Side-chain swaps in a minibinder against an Opitutae NusG family protein

The target was a transcription termination/antitermination NusG family protein from Opitutae.

Target sequence: MSTATDQPPAFSTFASAANEAWWVCHTKPRCEKKFAALLSAERMAHYLPTITSIRRYGNRERSFTKPLFPSYVFARVPLERKARIYQMDLLARTIPVTDEPQFLQQLADVQKIVSSGFETTIHPLFKKGAPVRVVSGPLRGVEGIIDDPKNPSGIIVAVDVLQQGLHIAINLADLKLLQQ

Starting binder sequence: MTKEEIAQLFFLASFQINQYFGEKFDKYDELDEDGEVIETEKYKKILKEIKEASDKLDKLYDELQ

Backbone model:
């Protein structure tokens, strides 16, 4: 159970049963939405986080949705159907999820960030820093690491299976330092 | 290099390929009324380039295993 308390319950229902496993599906370029649609048609639980991107052309704006993590879709796959997802010919490889509780908590935090409308950027996950939890505002319960100990402006929310993280700018007054 | 170091380099290279071509798609994509990408000749060229880069990285990674 997430102690973040504001997490939607959707990911608590996504835990795998004994005959299933979660996979990070590394798709071929620009195949994320197509692969997710095939998983939906096969009734396999999955998550493809997207963001809205806005571009300006002089006095015009154009918006579109795009995958937050290019080339990745997260899927819960019955063990007997693992070969099926390769038959779709949209994958380069799959990466097993070995720490499912951590993975699901991290995806719940990603979903909360995406739903909040906060601007976010992805980064390789190289930083170490003090662990924190958001204690107020729309991202209450999200956990991350202070972005820069010397000049903090926000947090990095890790997605360990991708070795990537989401940076969000957040008021430091809304953070609580986690011990250990 | 250890297997872990090779994997880290692969993830980093994949990330950089996706960022570089993501910026090109963001710059050149043309969208229809539903917000879907129109397959222009420019789009097809960029798509071919990222597929070639991705295939080369995947092949190199497989050879290093």
């Amino acid at each position: 159970m997430s102690t973040a308390t504001d997490q939607p319950p959707a990911f608590s229902t996504f835990a795998s049963a004994a005959n299933e496993a979660w996979w990070v599906c590394h798709t071929k370029p620009r195949c994320e939405k197509k692969f997710a649609a095939l998983l939906s048609a096969e009734r396999m639980a999955h998550y493809l986080p997207t963001i809205t991107s806005i571009r300006r052309y002089g006095n015009r704006e154009r918006s579109f949705t795009k995958p937050l993590f290019p080339s990745y879709v997260f899927a819960r796959v019955p063990l007997e159907r693992k070969a099926r997802i390769y038959q779709m010919d949209l994958l380069a490889r799959t990466i097993p999820v070995t720490d499912e509780p951590q993975f699901l908590q991290q995806l719940a935090d990603v979903q909360k960030i995406v739903s909040s409308g906060f601007e976010t950027t992805i980064h390789p996950l190289f930083k170490k820093g003090a662990p924190v939890r958001v204690v107020s505002g729309p991202l209450r319960g999200v956990e991350g690491i202070i972005d820069d100990p010397k000049n903090p402006s926000g947090i990095i929310v890790a997605v360990d299976v991708l070795q990537q993280g989401l940076h969000i700018a957040i008021n430091l007054a809304d953070l609580k330092l986690l011990q250990q | 290099m250890t297997k872990e170091e090779i994997a880290q380099l692969f993830f980093l290279a994949s990330f950089q390929i996706n960022q570089y071509f993501g910026e090109k798609f963001d710059k050149y994509d043309e969208l229809d009324e539903d917000g879907e990408v129109i397959e222009t000749e420019k789009y097809k060229k960029i798509l071919k380039e990222i597929k070639e880069a991705s295939d080369k990285l995947d092949k190199l990674y497989d050879e290093l295993q």

Nothing was tested at the bench; all structures and effects on binding are model predictions.

The first candidate carried the swaps S14N and F25Y, both in binder helix 1. Predicted binding was reduced. S14 had grazed target H26, and N14 came only loosely near H26, P70, S71 and Y72. F25 had rested against target R30, whereas Y25 found no steady partner. The binder's F15 also left target H123 and P124, and new salt bridges elsewhere apparently did not compensate.

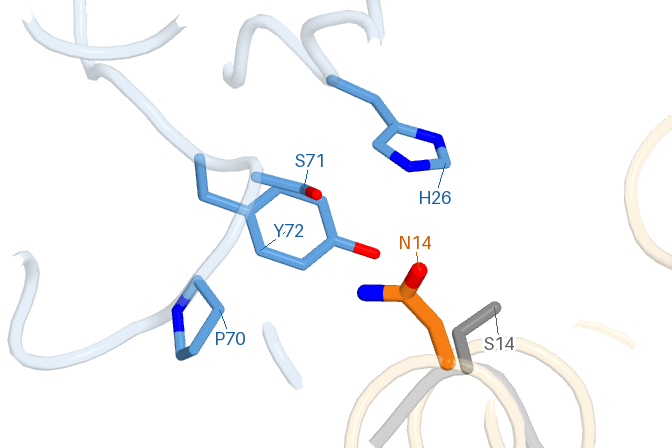
S14N near target H26, P70, S71 and Y72, with the old side chain gray, the new one orange and target residues blue. In every panel, a dashed line is a polar contact in that particular model; only those that persist from model to model count as bonds in the text.

F15S and K27N in helix 1, with D62E in helix 2, were predicted to weaken binding greatly. The model could not place this binder reliably. In the parent, F15 lay against target I122, H123, P124 and Q164, K27 brushed R55, and D62 formed a salt bridge with R93. Replacing a broad ring with a small hydroxyl side chain seemed the likeliest cost, though it was not isolated.

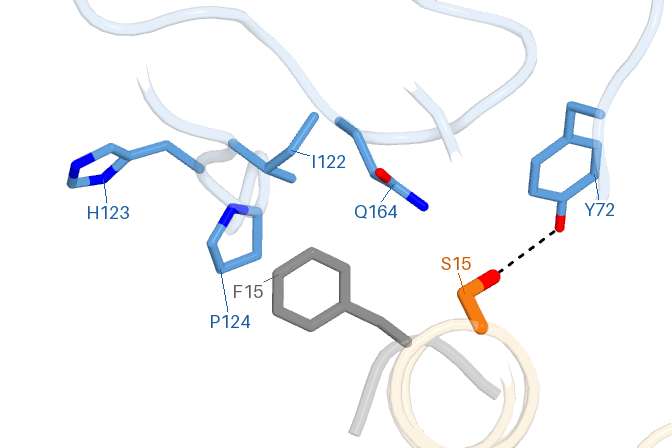
F15S with target Y72, I122, H123, P124 and Q164.

With S14N and the helix 2 swaps I50F and D58H, predicted binding was essentially unchanged. N14 hydrogen-bonded to target H26 and Y72, and F50 kept the isoleucine's contact with P29 while reaching R30. H58 exchanged the salt bridge to target R93 for a hydrogen bond and leaned on H26, A92 and R93. These gains may have offset the lost charge pair. The parent was retained.

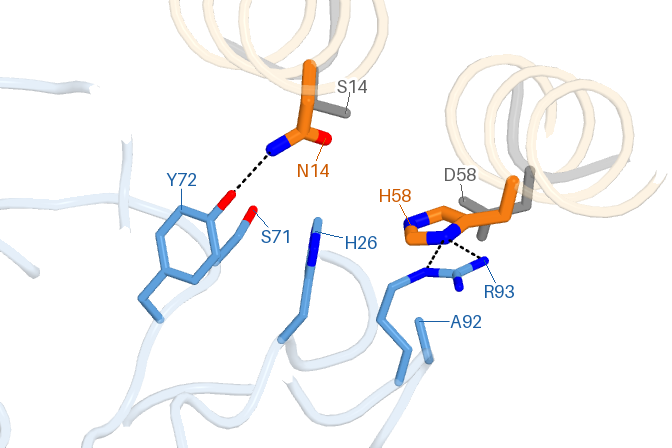
D58H and S14N with target H26, S71, Y72, A92 and R93.

The next candidate paired F25Y with I50V, and the modelled interface deteriorated sharply. No dependable complex emerged. The parent's F25 and I50 covered adjacent target residues, R30 and P29, so adding a hydroxyl to one while shortening the other may have disturbed a shared patch.

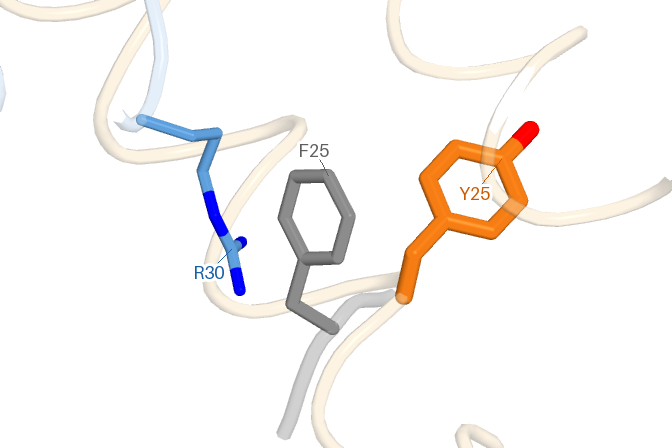
F25Y beside target R30.

L12R and F15Y, about a turn apart in helix 1, greatly reduced predicted binding and left the binder's placement uncertain. L12 had touched target P124 and F126, next to the surface under F15. A charge and a hydroxyl were probably poor matches for this largely nonpolar area.

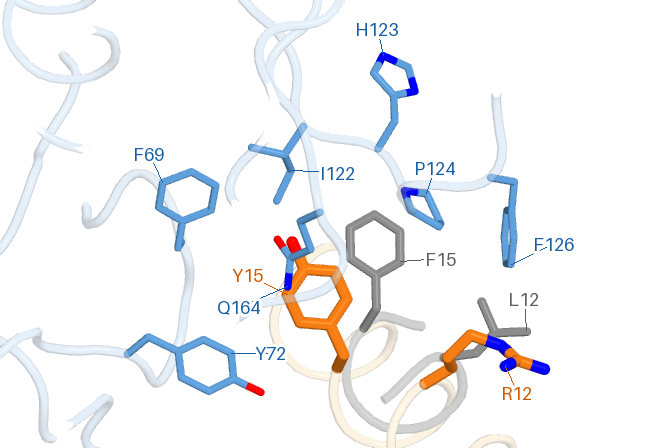
F15Y and L12R laid onto the parent's pose, with target F69, Y72, I122, H123, P124, F126 and Q164.

Q8S together with S14N improved predicted binding. In helix 1, Q8 had only skimmed target Q163, while the shorter S8 hydrogen-bonded to it. N14 remained in light contact with target H26 and Y72. The serine's bond was a plausible explanation, but Q8S was never tried alone. This candidate became the parent, and both swaps were carried forward.

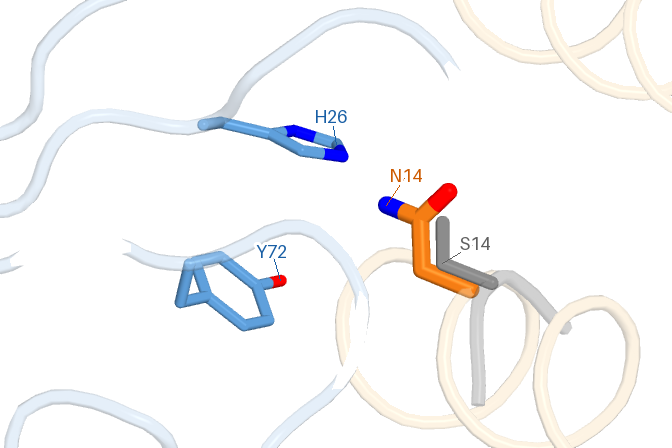
S14N near target H26 and Y72.

Adding F25Y and the helix 2 swap Y61L was predicted to weaken binding substantially. Y25 held only a marginal contact with target R30. L61 still met target R93, but without an aromatic face to offer the arginine. Although binder D26 and Y43 picked up R30, F15 lost target Q164.

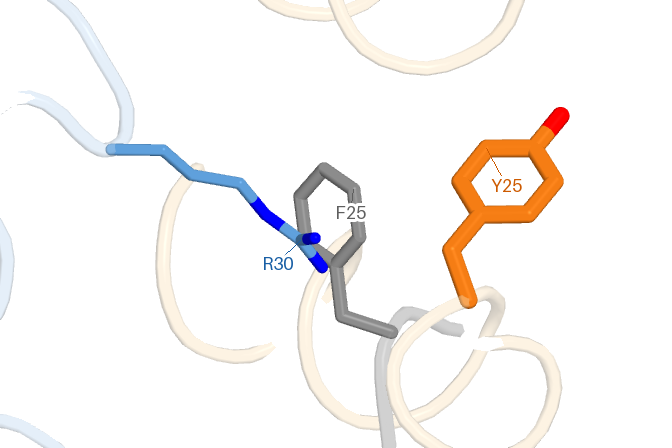
F25Y with target R30.

When F25Y was combined with D58Q, predicted binding again fell steeply. The swaps altered the ring against target R30 and removed the charge paired with R93. With no trustworthy pose, their separate effects could not be read.

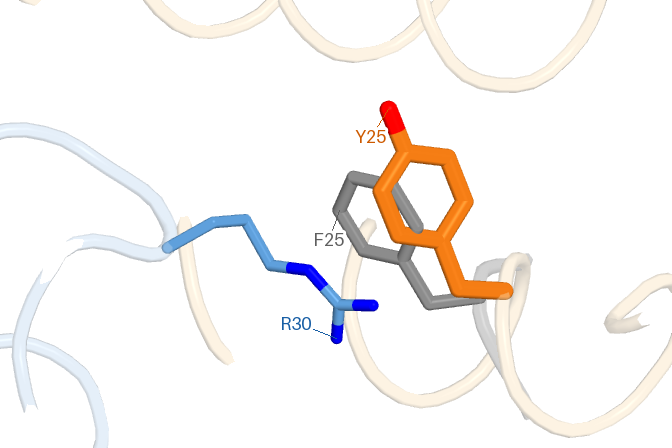
F25Y laid onto the parent's pose beside target R30.

L12W and F25L made the modelled interface deteriorate severely. W12 kept target P124 but traded F126 for I122 and H123, while the binder's F15 lost H123 and P124. The bulky indole seemed to have taken over part of its neighbour's site. L25 still touched target R30, and S8 shifted its hydrogen bond to the backbone of target Q163.

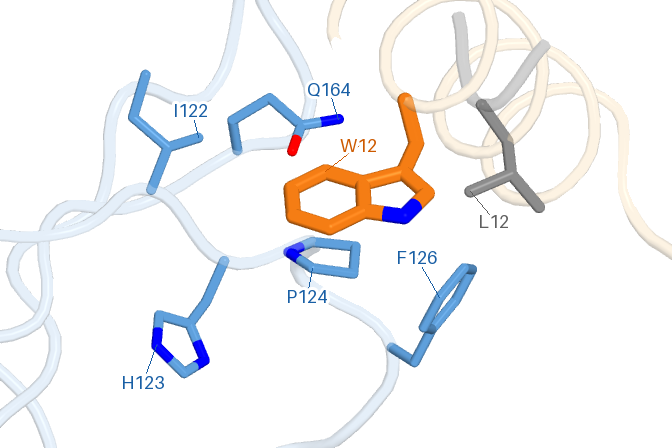
L12W among target I122, H123, P124, F126 and Q164.

A candidate with L12I and D26E had reduced predicted binding. I12 reached target P124 but not F126. At the end of helix 1, D26 had made a salt bridge to target K66 and a backbone hydrogen bond to R55; the longer E26 merely rested on R55. The pose shifted, and binder F11 left target I95 and Q163 for F69. Side-chain shape and reach evidently mattered even with the chemistry conserved.

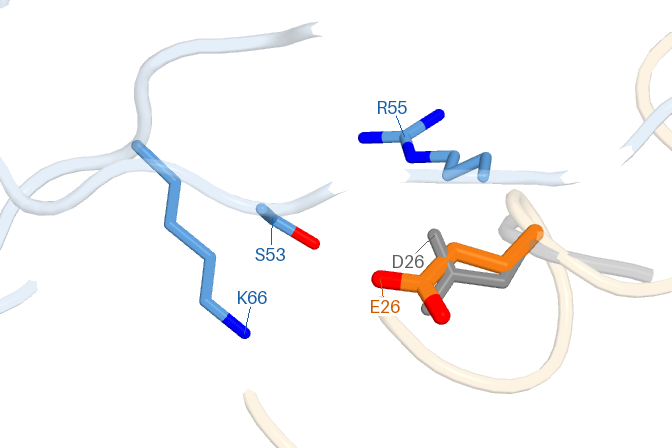
D26E with target S53, R55 and K66, the old binder laid onto the new pose.

For Q19E, F25Y and D58Q, the prediction was much weaker binding. In helix 1, Q19 had grazed target I122, and E19 instead formed a salt bridge with K66. However, Y25 had no lasting target contact, and Q58 lay against R93 without the former salt bridge. Binder F11 also lost target Q163, and F15 lost H123.

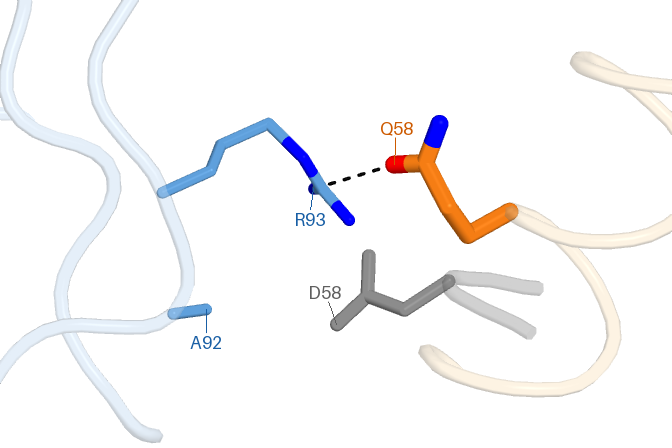
D58Q with target A92 and R93.

Predicted binding dropped heavily with F15Q, the loop swap V37I and the helix 2 swap K51G. The model settled on no credible arrangement. V37 had been peripheral, just reaching target R30. The other swaps removed the ring over target I122 to P124 and the side chain against P29, and glycine may also have loosened the helix.

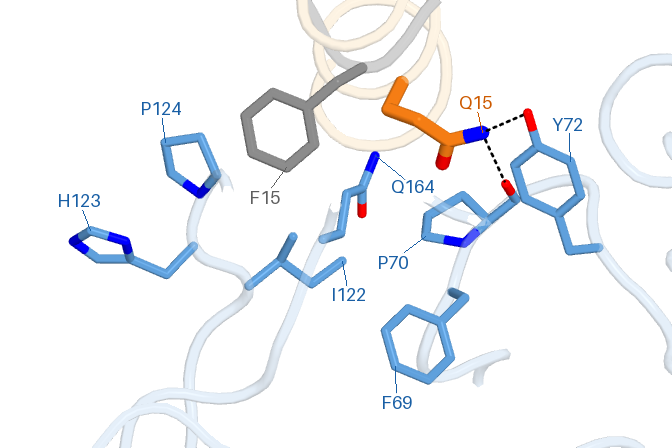
F15Q with target F69, P70, Y72, I122, H123, P124 and Q164.

F15Y and Y43F were predicted to weaken binding markedly. Residue 43, in helix 2, made only slight contact with target R30 either way. Y15 kept target I122 and gained P70, but gave up H123, P124 and Q164. This suggested that even one added hydroxyl spoiled the ring's fit.

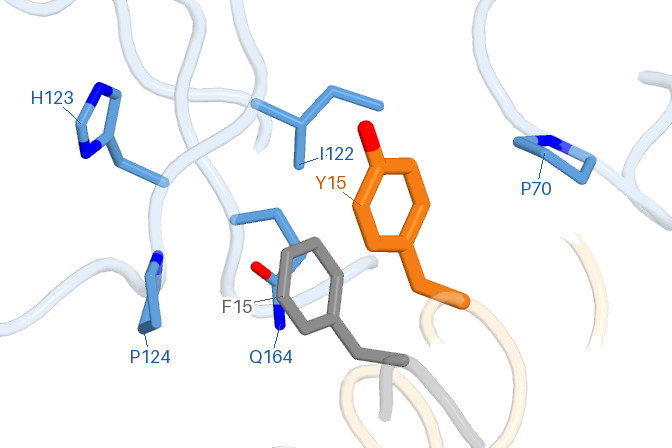
F15Y with target P70, I122, H123, P124 and Q164.

After the helix 1 swaps F11N, N18I and F25E, predicted binding was far weaker, and the docking was unreliable. In the parent, F11 nestled among target Y72, I95, L162 and Q163, and N18 hydrogen-bonded to S71 and the backbone of P70. Asparagine offered little nonpolar surface, isoleucine could not make those bonds, and glutamate removed the ring against R30. Any of these could have contributed.

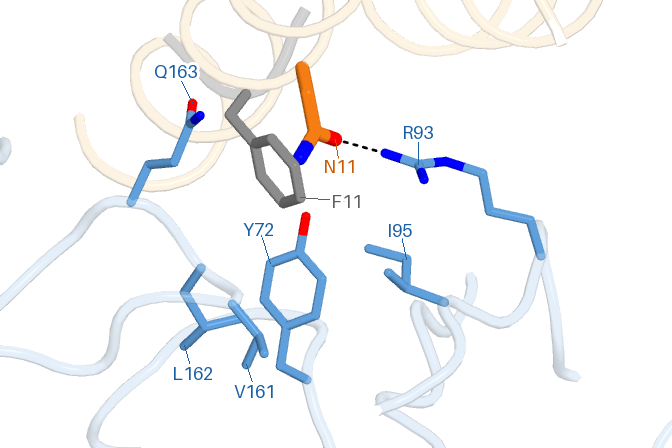
F11N with target Y72, R93, I95, V161, L162 and Q163.

The loop swap D29Y, with Y43E and D58I, greatly reduced predicted binding. No well-defined complex was obtained. D29 had paired with target R30 and hydrogen-bonded through the backbone to R55, while D58 had paired with R93. Both arginines thus lost an acidic partner, which a glutamate at the peripheral position 43 apparently could not make good.

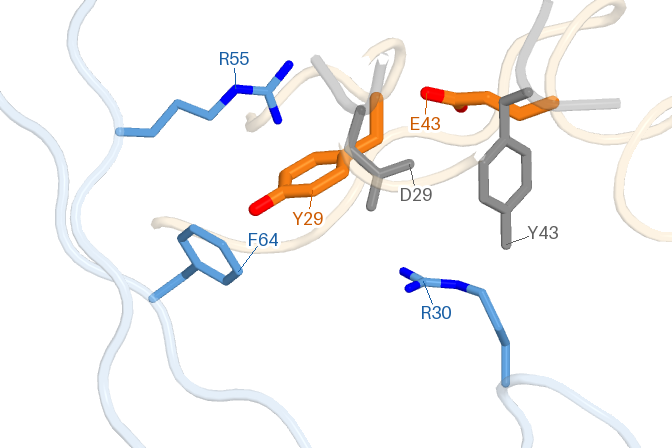
D29Y and Y43E with target R30, R55 and F64.

With F25Y, I50H and D58Q, the modelled interface improved. Y25 lay against target R30 and made a backbone hydrogen bond to R55, H50 kept the contact with P29, and Q58 hydrogen-bonded to R93. Binder Y43 settled onto target R30, and L47 gained P29. F25Y and D58Q alone had fared very poorly on the same parent, so I50H made the difference in this combination. Its own contact did not explain why, though it may have helped seat helix 2. This candidate became the parent with all three swaps.

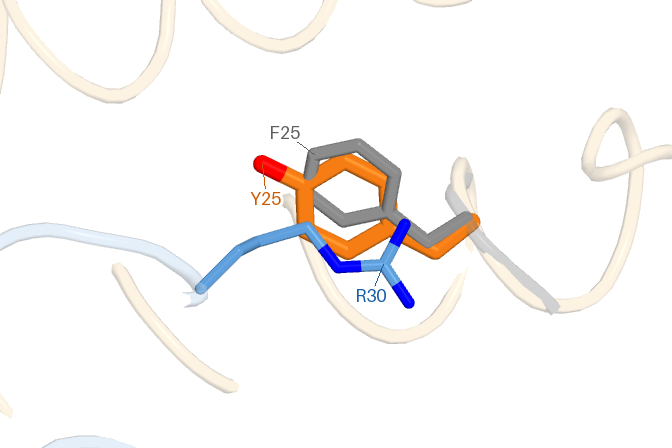
F25Y next to target R30.

F11N, N14Q and the reversion H50I were predicted to weaken binding. N11 kept only target I95 from the phenylalanine's site. N14 had hydrogen-bonded to target S71 and Y72 in this parent, whereas the longer Q14 simply touched H26. I50 still met P29. Binder F10, L12 and F15 lost target H26, P124 and H123, respectively, suggesting that helix 1 sat less snugly.

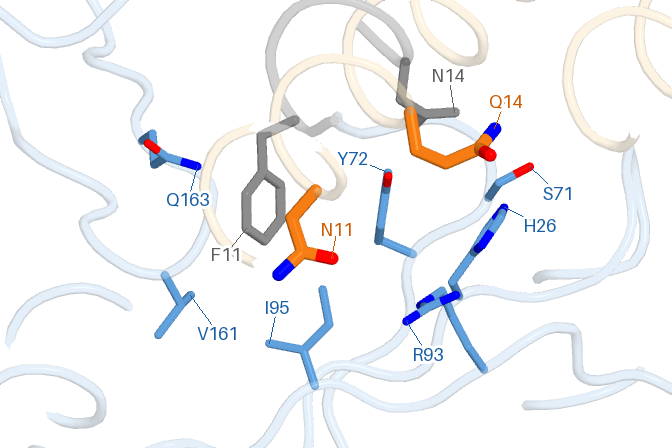
F11N and N14Q with target H26, S71, Y72, R93, I95, V161 and Q163.

Under F15Q and K27R, the modelled interface deteriorated badly. R27, like the lysine, hardly engaged target R55. Q15 retained target Q164 but lost I122, H123 and P124, so the missing ring was the probable cause. Binder L12 also lost target P124, and N14 its bond to S71.

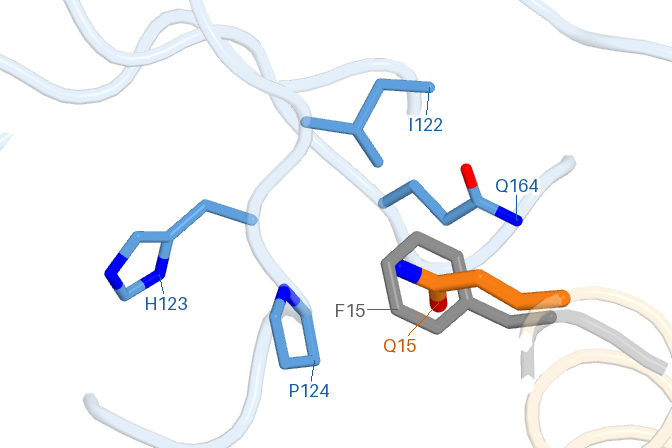
F15Q with target I122, H123, P124 and Q164.

The best design carried Q8S, S14N, F25Y, I50H and D58Q. Its predicted binding was greatly improved over the start, and its interface was modelled with confidence.

Final binder sequence: MTKEEIASLFFLANFQINQYFGEKYDKYDELDEDGEVIETEKYKKILKEHKEASDKLQKLYDELQ

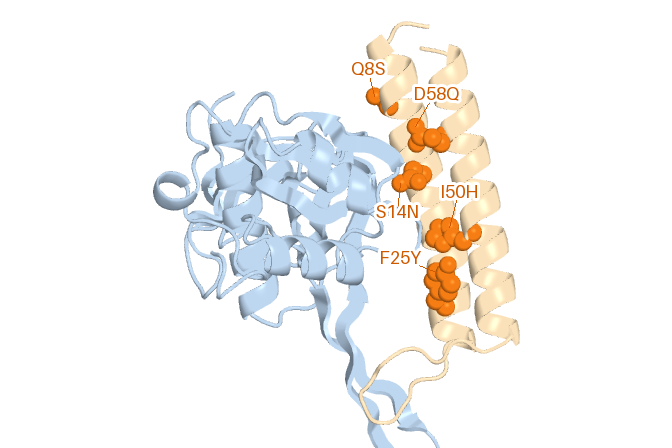
The whole final complex, with the target pale blue, the binder pale orange and side chains that differ from the start as orange spheres.

The predictions favored a nonpolar face on binder helix 1: F11 against target Y72, I95, L162 and Q163, L12 against P124 and F126, and F15 across I122 to P124 and Q164. Every candidate that replaced one of these lost ground, though always with other swaps present. Around them, short polar side chains suited the target, with S8 bonding to Q163, N14 to S71 and Y72, and N18 to P70 and S71.

Further along, the models favored aspartates at binder 26 and 29, paired with target K66 and R30, while L31 lay on the strands bearing R55, Y57, R62 and F64. Target P29 and R30 were covered by binder Y25, Y43, L47, H50 and K51, and Y25 was part of an improvement only alongside H50 and Q58. Target R93 was met by aromatic Y61, acidic D62 and a hydrogen-bonding side chain at 58, which did not have to be charged.

The predictions argued against polar replacements at binder 11 and 15, including tyrosine at 15, against added charge, bulk or a shifted branch at 12, and against lengthening N14 or D26. They favored preserving those close fits and judging swaps at 25, 50 and 58 together.